# Side-chain replacements in a nanobody against a chalcone isomerase domain protein

The site on this chalcone isomerase domain-containing protein from Burkholderiaceae posed a problem of mixed chemistry. Nonpolar side chains lay among charged and polar ones, so a binder had to cover the former without leaving the latter stripped of water and unpaired. All structures and outcomes described here were computed, and none was measured.

Target sequence: MLGFCLYKAELWSPQTPVSADTPFALVLKYERSVSGERMVSTGIDEMQRLAPRPIANDTLNAWREDMQRAFGDVSRGDELCGVYLPGRGARFYTNGTLKADVRDLAFARAFFGIWLDPNTRAPSLRRHLLGESP

Starting nanobody: EVQLVESGGRLVRTGGSLRLSCAASGRTFSIKAMGWFRQAPGKEREVVAAGLLRIGIAWHADFVKGRFTISRDNAKNTVYLQMNSLKPEDTAVYYCAAAAAGRGLDSWAYWGQGTQVTVSS

Here is the predicted structure of the unmutated complex.
Amino acid sequence: MLGFCLYKAELWSPQTPVSADTPFALVLKYERSVSGERMVSTGIDEMQRLAPRPIANDTLNAWREDMQRAFGDVSRGDELCGVYLPGRGARFYTNGTLKADVRDLAFARAFFGIWLDPNTRAPSLRRHLLGESP
Amino acid sequence: EVQLVESGGRLVRTGGSLRLSCAASGRTFSIKAMGWFRQAPGKEREVVAAGLLRIGIAWHADFVKGRFTISRDNAKNTVYLQMNSLKPEDTAVYYCAAAAAGRGLDSWAYWGQGTQVTVSS
């Protein structure tokens, strides 16, 4: 379940338009409690669904471990922030505290694709995040 | 509703250092991010560094990484740009900008008037 009943989301970038070469931050302010395990499992499922080719099991295991470090349980009012850093990877914060610095660009692109890929399960949220009219 | 005032721009020699300041005033509780942009004559404005105020994240463009550092004083709603190892190609008008609560990717709604930095050979 990707989002529009679980949290409010905001995408911030110092540059537009957003691309693979643009740094950005995705900020999720949760409106319900969600377990870290559910966030990780849902994220992995979505990255697999959106991938153009099947993802190797060793890669999925590494990505799962990265996400397990990044995401613990959240409660209503908690903020998760994912920062995409072009050419490097992703950093993840909970309530301003760094939880993981993932130096894996393929992971970062796949992870943020959950919201930003044209085939996302939440197309209205994608349009909102990209500043497009409803 | 929000006013931004930069200061600190001046002429310096190659290799020198300079600190820019930007003070925000007015309805500052709505500001989510502050940053520094620059524009050299005949070039497009480009982001130099930015910080998200709520989570304390700083980002620096690759062309200034290691030389420039953005910092802020949350109590004063002031951001700084410490500029070290200055080069002639750093010559530009430097602008402070602030992003307010918005819907889109680029919500830099407030801009200062700019401060000139000139780096001589």

Residues were numbered sequentially along each chain, without an antibody numbering scheme. Each mutant was made from, and compared with, the current lead. Initially this was the starting nanobody, which had no reliably modelled binding pose.

## L105G

With L105G installed, the nanobody was predicted to be a roughly equivalent binder. Removing this CDR3 side chain left the pose uncertain, so contacts could not be compared. Leucine was retained.

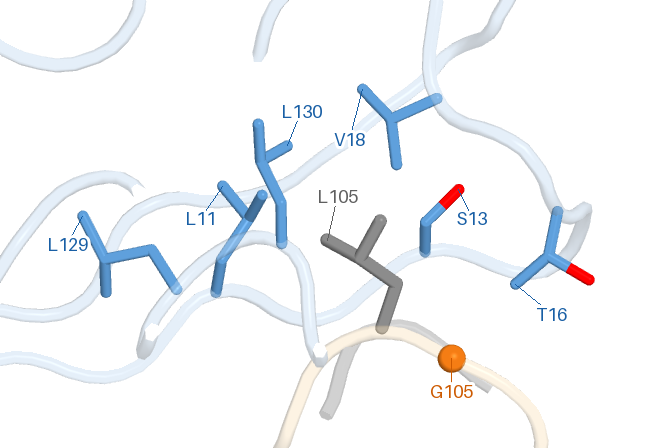
L105G near target L11, V18 and L130, with the old side chain in gray, the new in orange and target residues in blue. Throughout, dashed lines are the polar contacts of just the one model drawn; a bond that most other predictions lack is treated as absent in the text.

## L105W

Following L105W, the complex showed essentially unchanged predicted binding. A large aromatic side chain settled the pose no better than glycine had, suggesting that size at this position was not limiting the starting design, which remained the current lead.

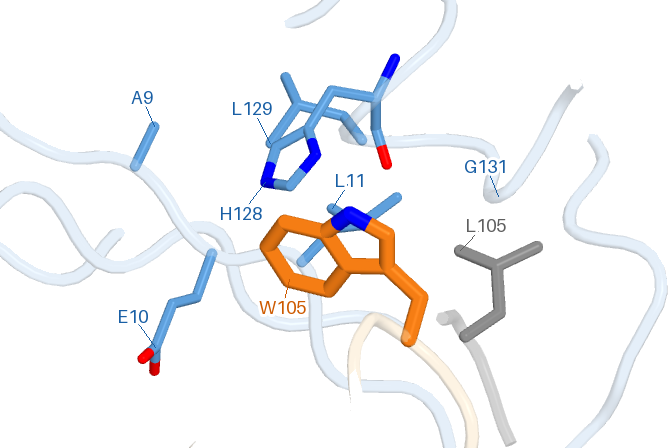
L105W near target E10, L11 and L129, with the old binder laid onto the new pose.

## W59T

With W59T in CDR2, binding was expected to be poorer. Threonine offers much less nonpolar surface than tryptophan, but neither design was placed reliably enough to trace the decline to a contact. Tryptophan was kept.

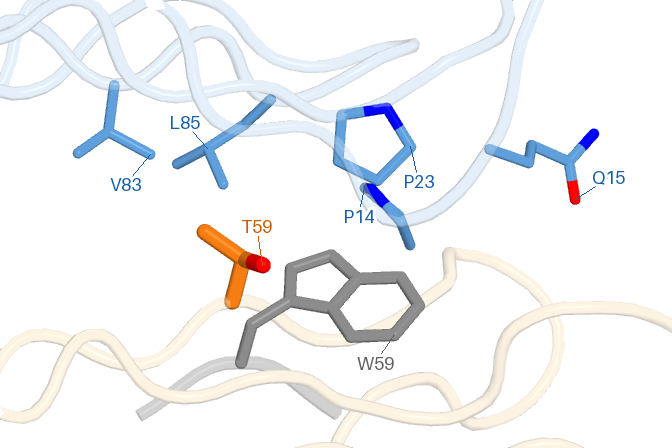
W59T near target P14, P23 and V83.

## I57E

I57E appeared highly beneficial to predicted binding. A defined pose emerged, in which this CDR2 glutamate formed a salt bridge with target R91, hydrogen-bonded to target Y93 and packed against target V83 and Y93. Isoleucine could make neither polar interaction, so the carboxylate probably helped fix the binder's orientation. The mutant became the current lead.

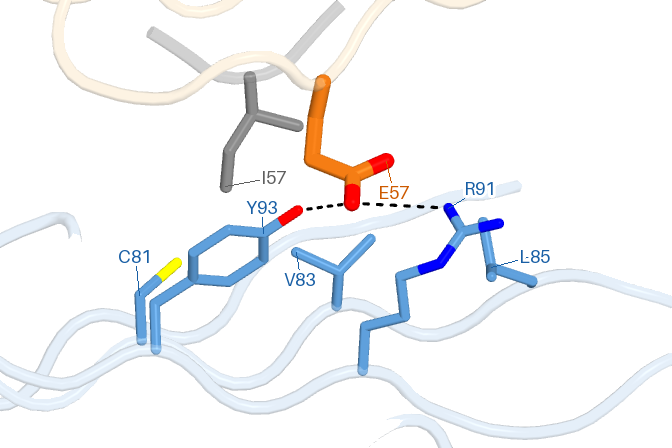
I57E near target V83, R91 and Y93.

## A50D and I55N

In the A50D/I55N mutant, the binder's modelled hold was far weaker. Within CDR2, A50 had grazed target W12 and P14, while I55 had rested against target C81, Y93 and G96. The mutant no longer had a dependable pose. Placing polar groups against these largely nonpolar patches may have been costly, but the two effects could not be separated. Both replacements were discarded.

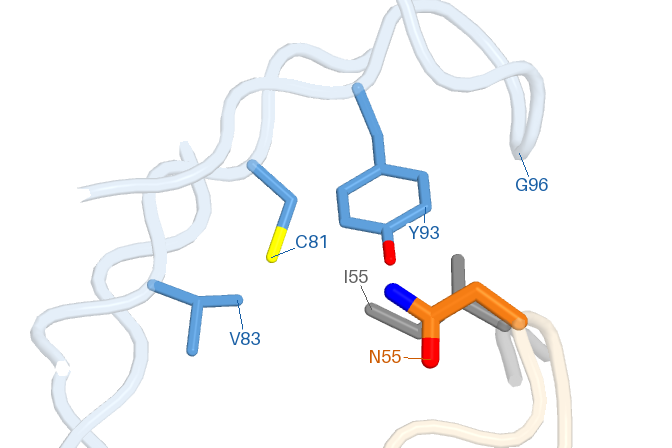
I55N near target C81, Y93 and G96, with the mutant laid onto the earlier design's pose.

## G51Y and R54S

With G51Y and R54S installed, the nanobody was predicted to be a superior binder. In CDR2, position 51 made no persistent target contact before or after, and position 54 exchanged a salt bridge with target E79 for a glancing contact with target G96. These contacts did not explain the gain or assign it to either replacement. Both were carried forward.

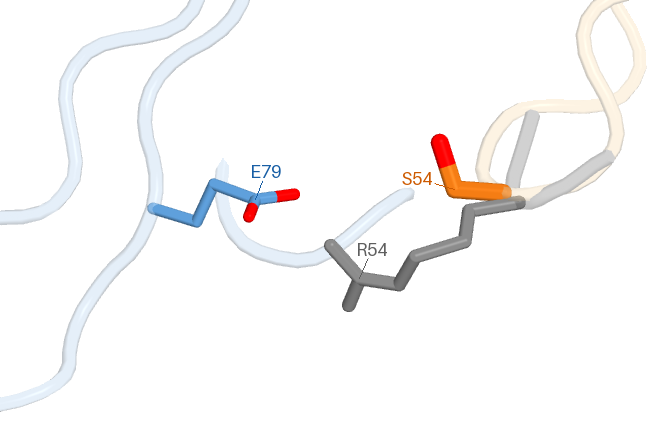
R54S near target E79.

## K32V

Following K32V, the complex showed severely impaired predicted binding. K32 in CDR1 had formed a salt bridge with target E10 and lain against target W12, whereas the short, neutral valine only brushed W12. Binder A50 gained packing on that ring, but hydrogen bonds from binder G104 to target E10 and binder S107 to target W12 disappeared. Lysine, which seemed to supply both charge and reach, was retained.

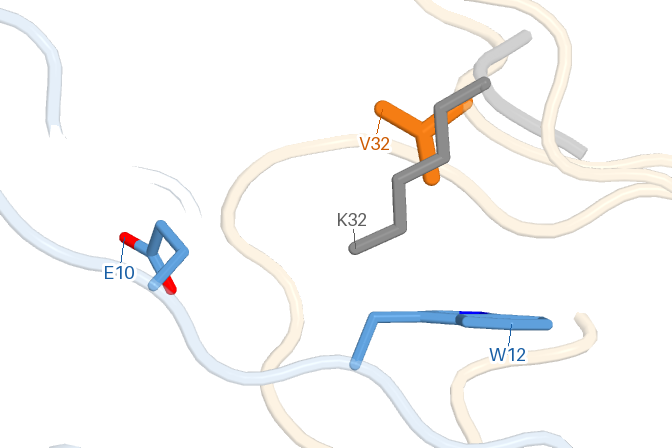
K32V near target E10 and W12.

## G102D and S107N

With G102D and S107N in CDR3, binding was expected to be far poorer. G102 had only skimmed target E10; D102 made a backbone hydrogen bond to it but brought two negative charges together. N107 lost the serine's hydrogen bond to target W12, and binder G104 lost its backbone bond to target E10. Either replacement could have been responsible, and neither was kept.

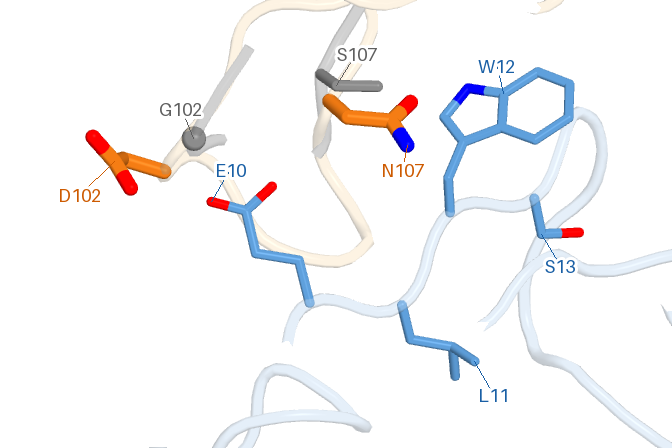
G102D and S107N near target E10 and W12.

## I55Q

I55Q appeared beneficial to predicted binding. In the current lead, I55 in CDR2 packed only against target Y93, whereas glutamine also reached target C81. Elsewhere, the backbone of binder R103 gained a hydrogen bond to target E10. The longer, flexible side chain may have fitted this patch better, and it was carried forward.

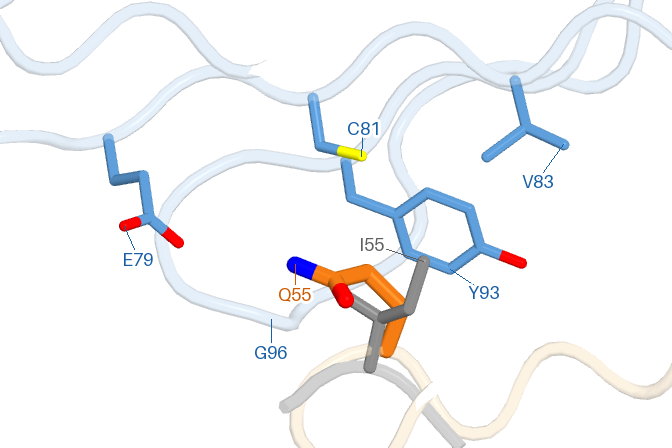
I55Q near target C81 and Y93.

## Y51G

In the Y51G mutant, the computed hold on the target was far weaker. Neither residue contacted the target consistently, yet binder A50 lost its packing on target P14, and binder R103 and L105 lost backbone hydrogen bonds to target E10 and L11, respectively. This reversion isolated the tyrosine's contribution, which plausibly lay in supporting the binder's own conformation. Y51 stayed.

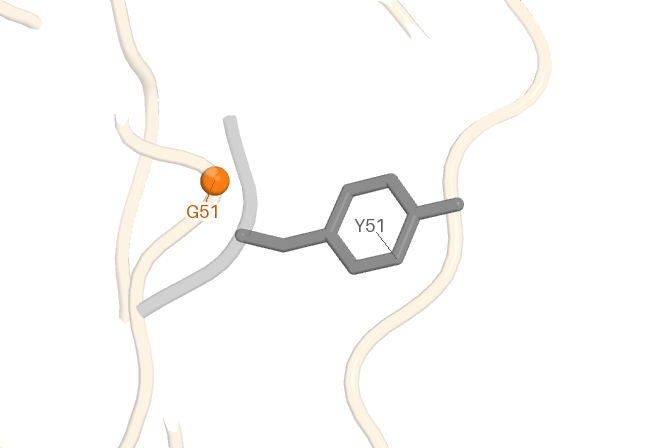
Y51G, with no target residue close enough to be drawn.

## L105P

With L105P installed, the nanobody was predicted to be an inferior binder. L105 had made a main-chain hydrogen bond with target L11 and nestled among target L11, W12, T16, V18 and L130. Proline, which lacks a backbone NH, instead bonded with the backbone of target S13 and packed on target L130 and G131. Binder G104 also lost its bond to target E10. Leucine apparently mattered once a pose was established, and it was retained.

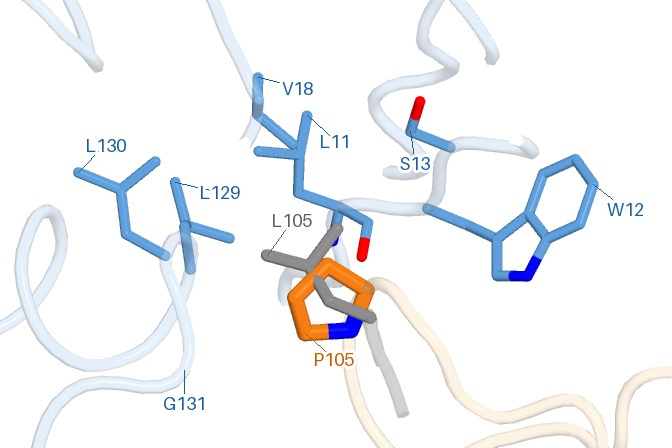
L105P near target L11, S13, L130 and G131.

## G104I

Following G104I, the complex showed greatly impaired predicted binding. This CDR3 position traded a backbone hydrogen bond to target E10 for packing on target G131. Although binder D106 gained contacts with target T16, binder K32 and R103 lost their bonds to target E10, and K32 came away from target W12. The branched side chain probably displaced the loop, and glycine was kept.

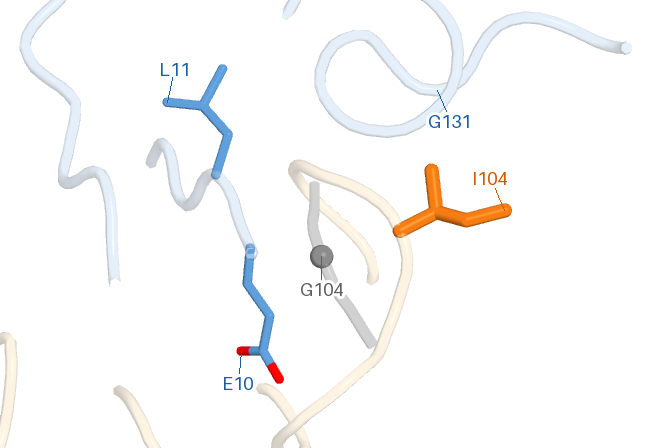
G104I near target E10, L11 and G131.

## E57M

With E57M, binding was expected to be much poorer. Methionine packed against target V83 and Y93 but lacked the salt bridge to target R91 and the hydrogen bond to Y93. Binder W108 gained a hydrogen bond to the backbone of target P14, while binder A50, R103 and G104 lost contacts. As with isoleucine, nonpolar bulk seemed a poor substitute for the carboxylate, so E57 remained.

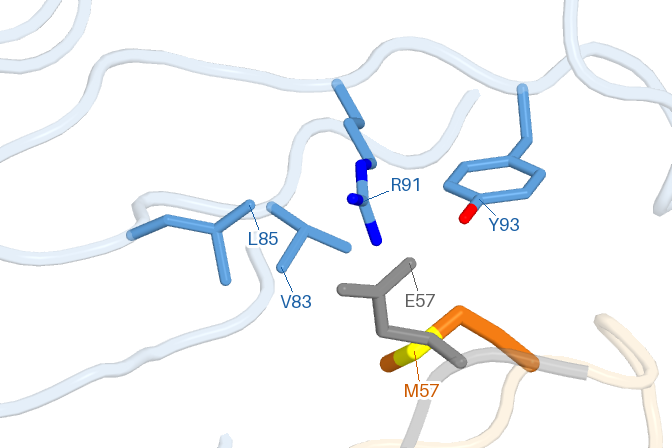
E57M near target V83, R91 and Y93.

## R103Y

R103Y appeared strongly detrimental to predicted binding. Tyrosine lay against target E10, but the backbone hydrogen bonds from CDR3 positions 102, 103 and 104 to that residue vanished, as did the bond between binder L105 and target L11. New contacts by binder E57 and W108 did not compensate. The ring may have pushed the loop out of register, and the mutant was set aside.

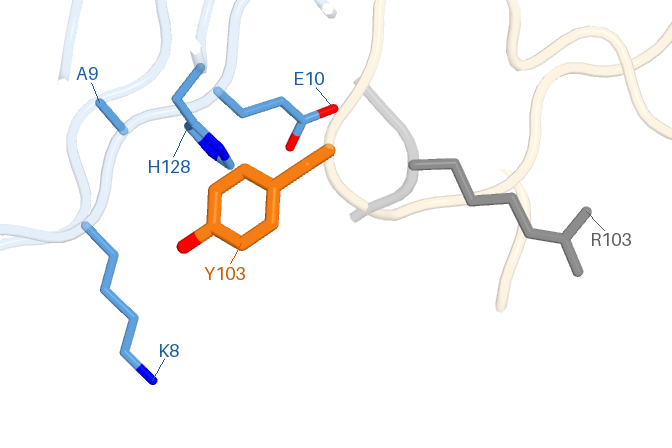
R103Y near target K8, E10 and H128.

## R103T

In the R103T mutant, the modelled hold was weaker. Threonine scarcely met target E10, where arginine had made a backbone hydrogen bond. Binder S107 lost its bond to target W12, although binder D106 gained contacts with target S13 and Q15, and binder E57 with target R91. Both replacements at 103 therefore seemed to alter how CDR3 sat, and arginine was retained.

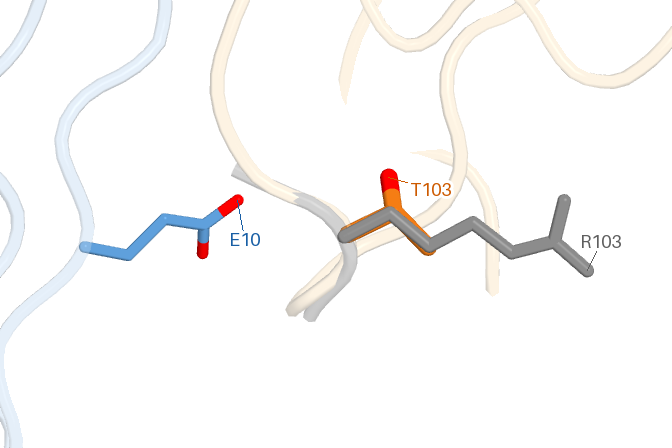
R103T near target E10.

## K32Y

With K32Y installed, the nanobody was predicted to be a far inferior binder. Tyrosine preserved packing on target W12 but forfeited the salt bridge to target E10. Binder A50 shifted from target P14 to W12, and binder A99 and R103 lost contacts. Together with K32V, this suggested that packing could not replace the positive charge. The current lead was unchanged.

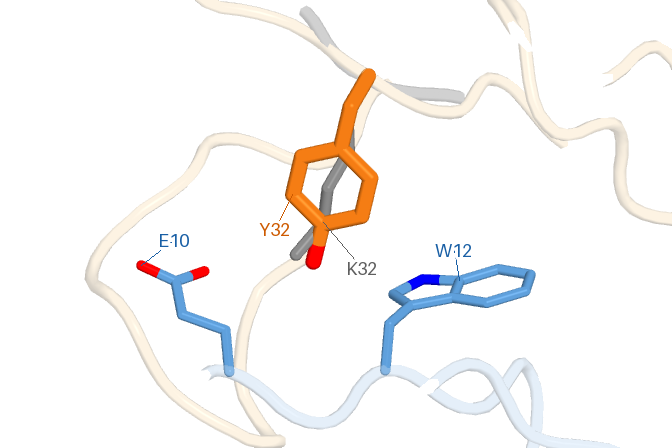
K32Y near target E10 and W12.

## The design carrying G51Y, R54S, I55Q and I57E

The best design overall was the lead established by I55Q. It was predicted to bind far better than the start, through a confidently modelled interface.

Final sequence: EVQLVESGGRLVRTGGSLRLSCAASGRTFSIKAMGWFRQAPGKEREVVAAYLLSQGEAWHADFVKGRFTISRDNAKNTVYLQMNSLKPEDTAVYYCAAAAAGRGLDSWAYWGQGTQVTVSS

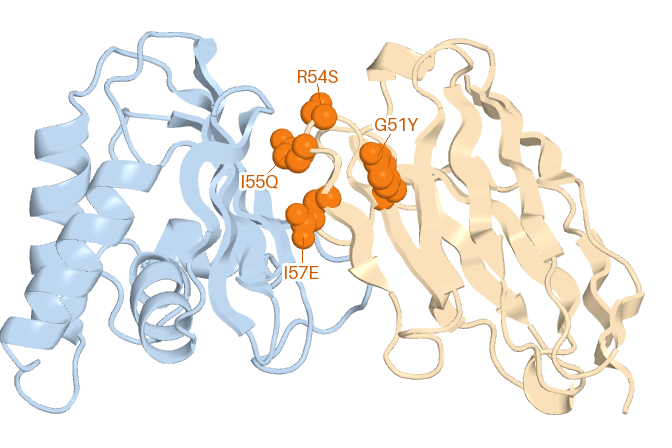
The whole final complex, with the target in pale blue, the binder in pale orange and side chains differing from the start as orange spheres.

The predictions favored a binder that paired two target charges: glutamate at binder position 57 for target R91 and neighboring Y93, and lysine at 32 for target E10. The backbone of binder G102, R103 and G104 also engaged E10, an arrangement that favored glycine at 104 and arginine at 103.

Target W12 was covered by binder K32, A33, L52, W59, A99, L105 and W108, with a hydrogen bond from S107. Among these, tryptophan was preferred to threonine at 59, and leucine to proline at 105. Elsewhere in the binder, the models favored glutamine at 55 and tyrosine at 51, the latter without steady target contact.

The predictions argued against neutral residues at 32 or 57, branched or aromatic replacements at 103 and 104, and glycine at 51. Aspartate at 50 or 102 and asparagine at 55 or 107 were also suspect, although each was tested only as part of a pair.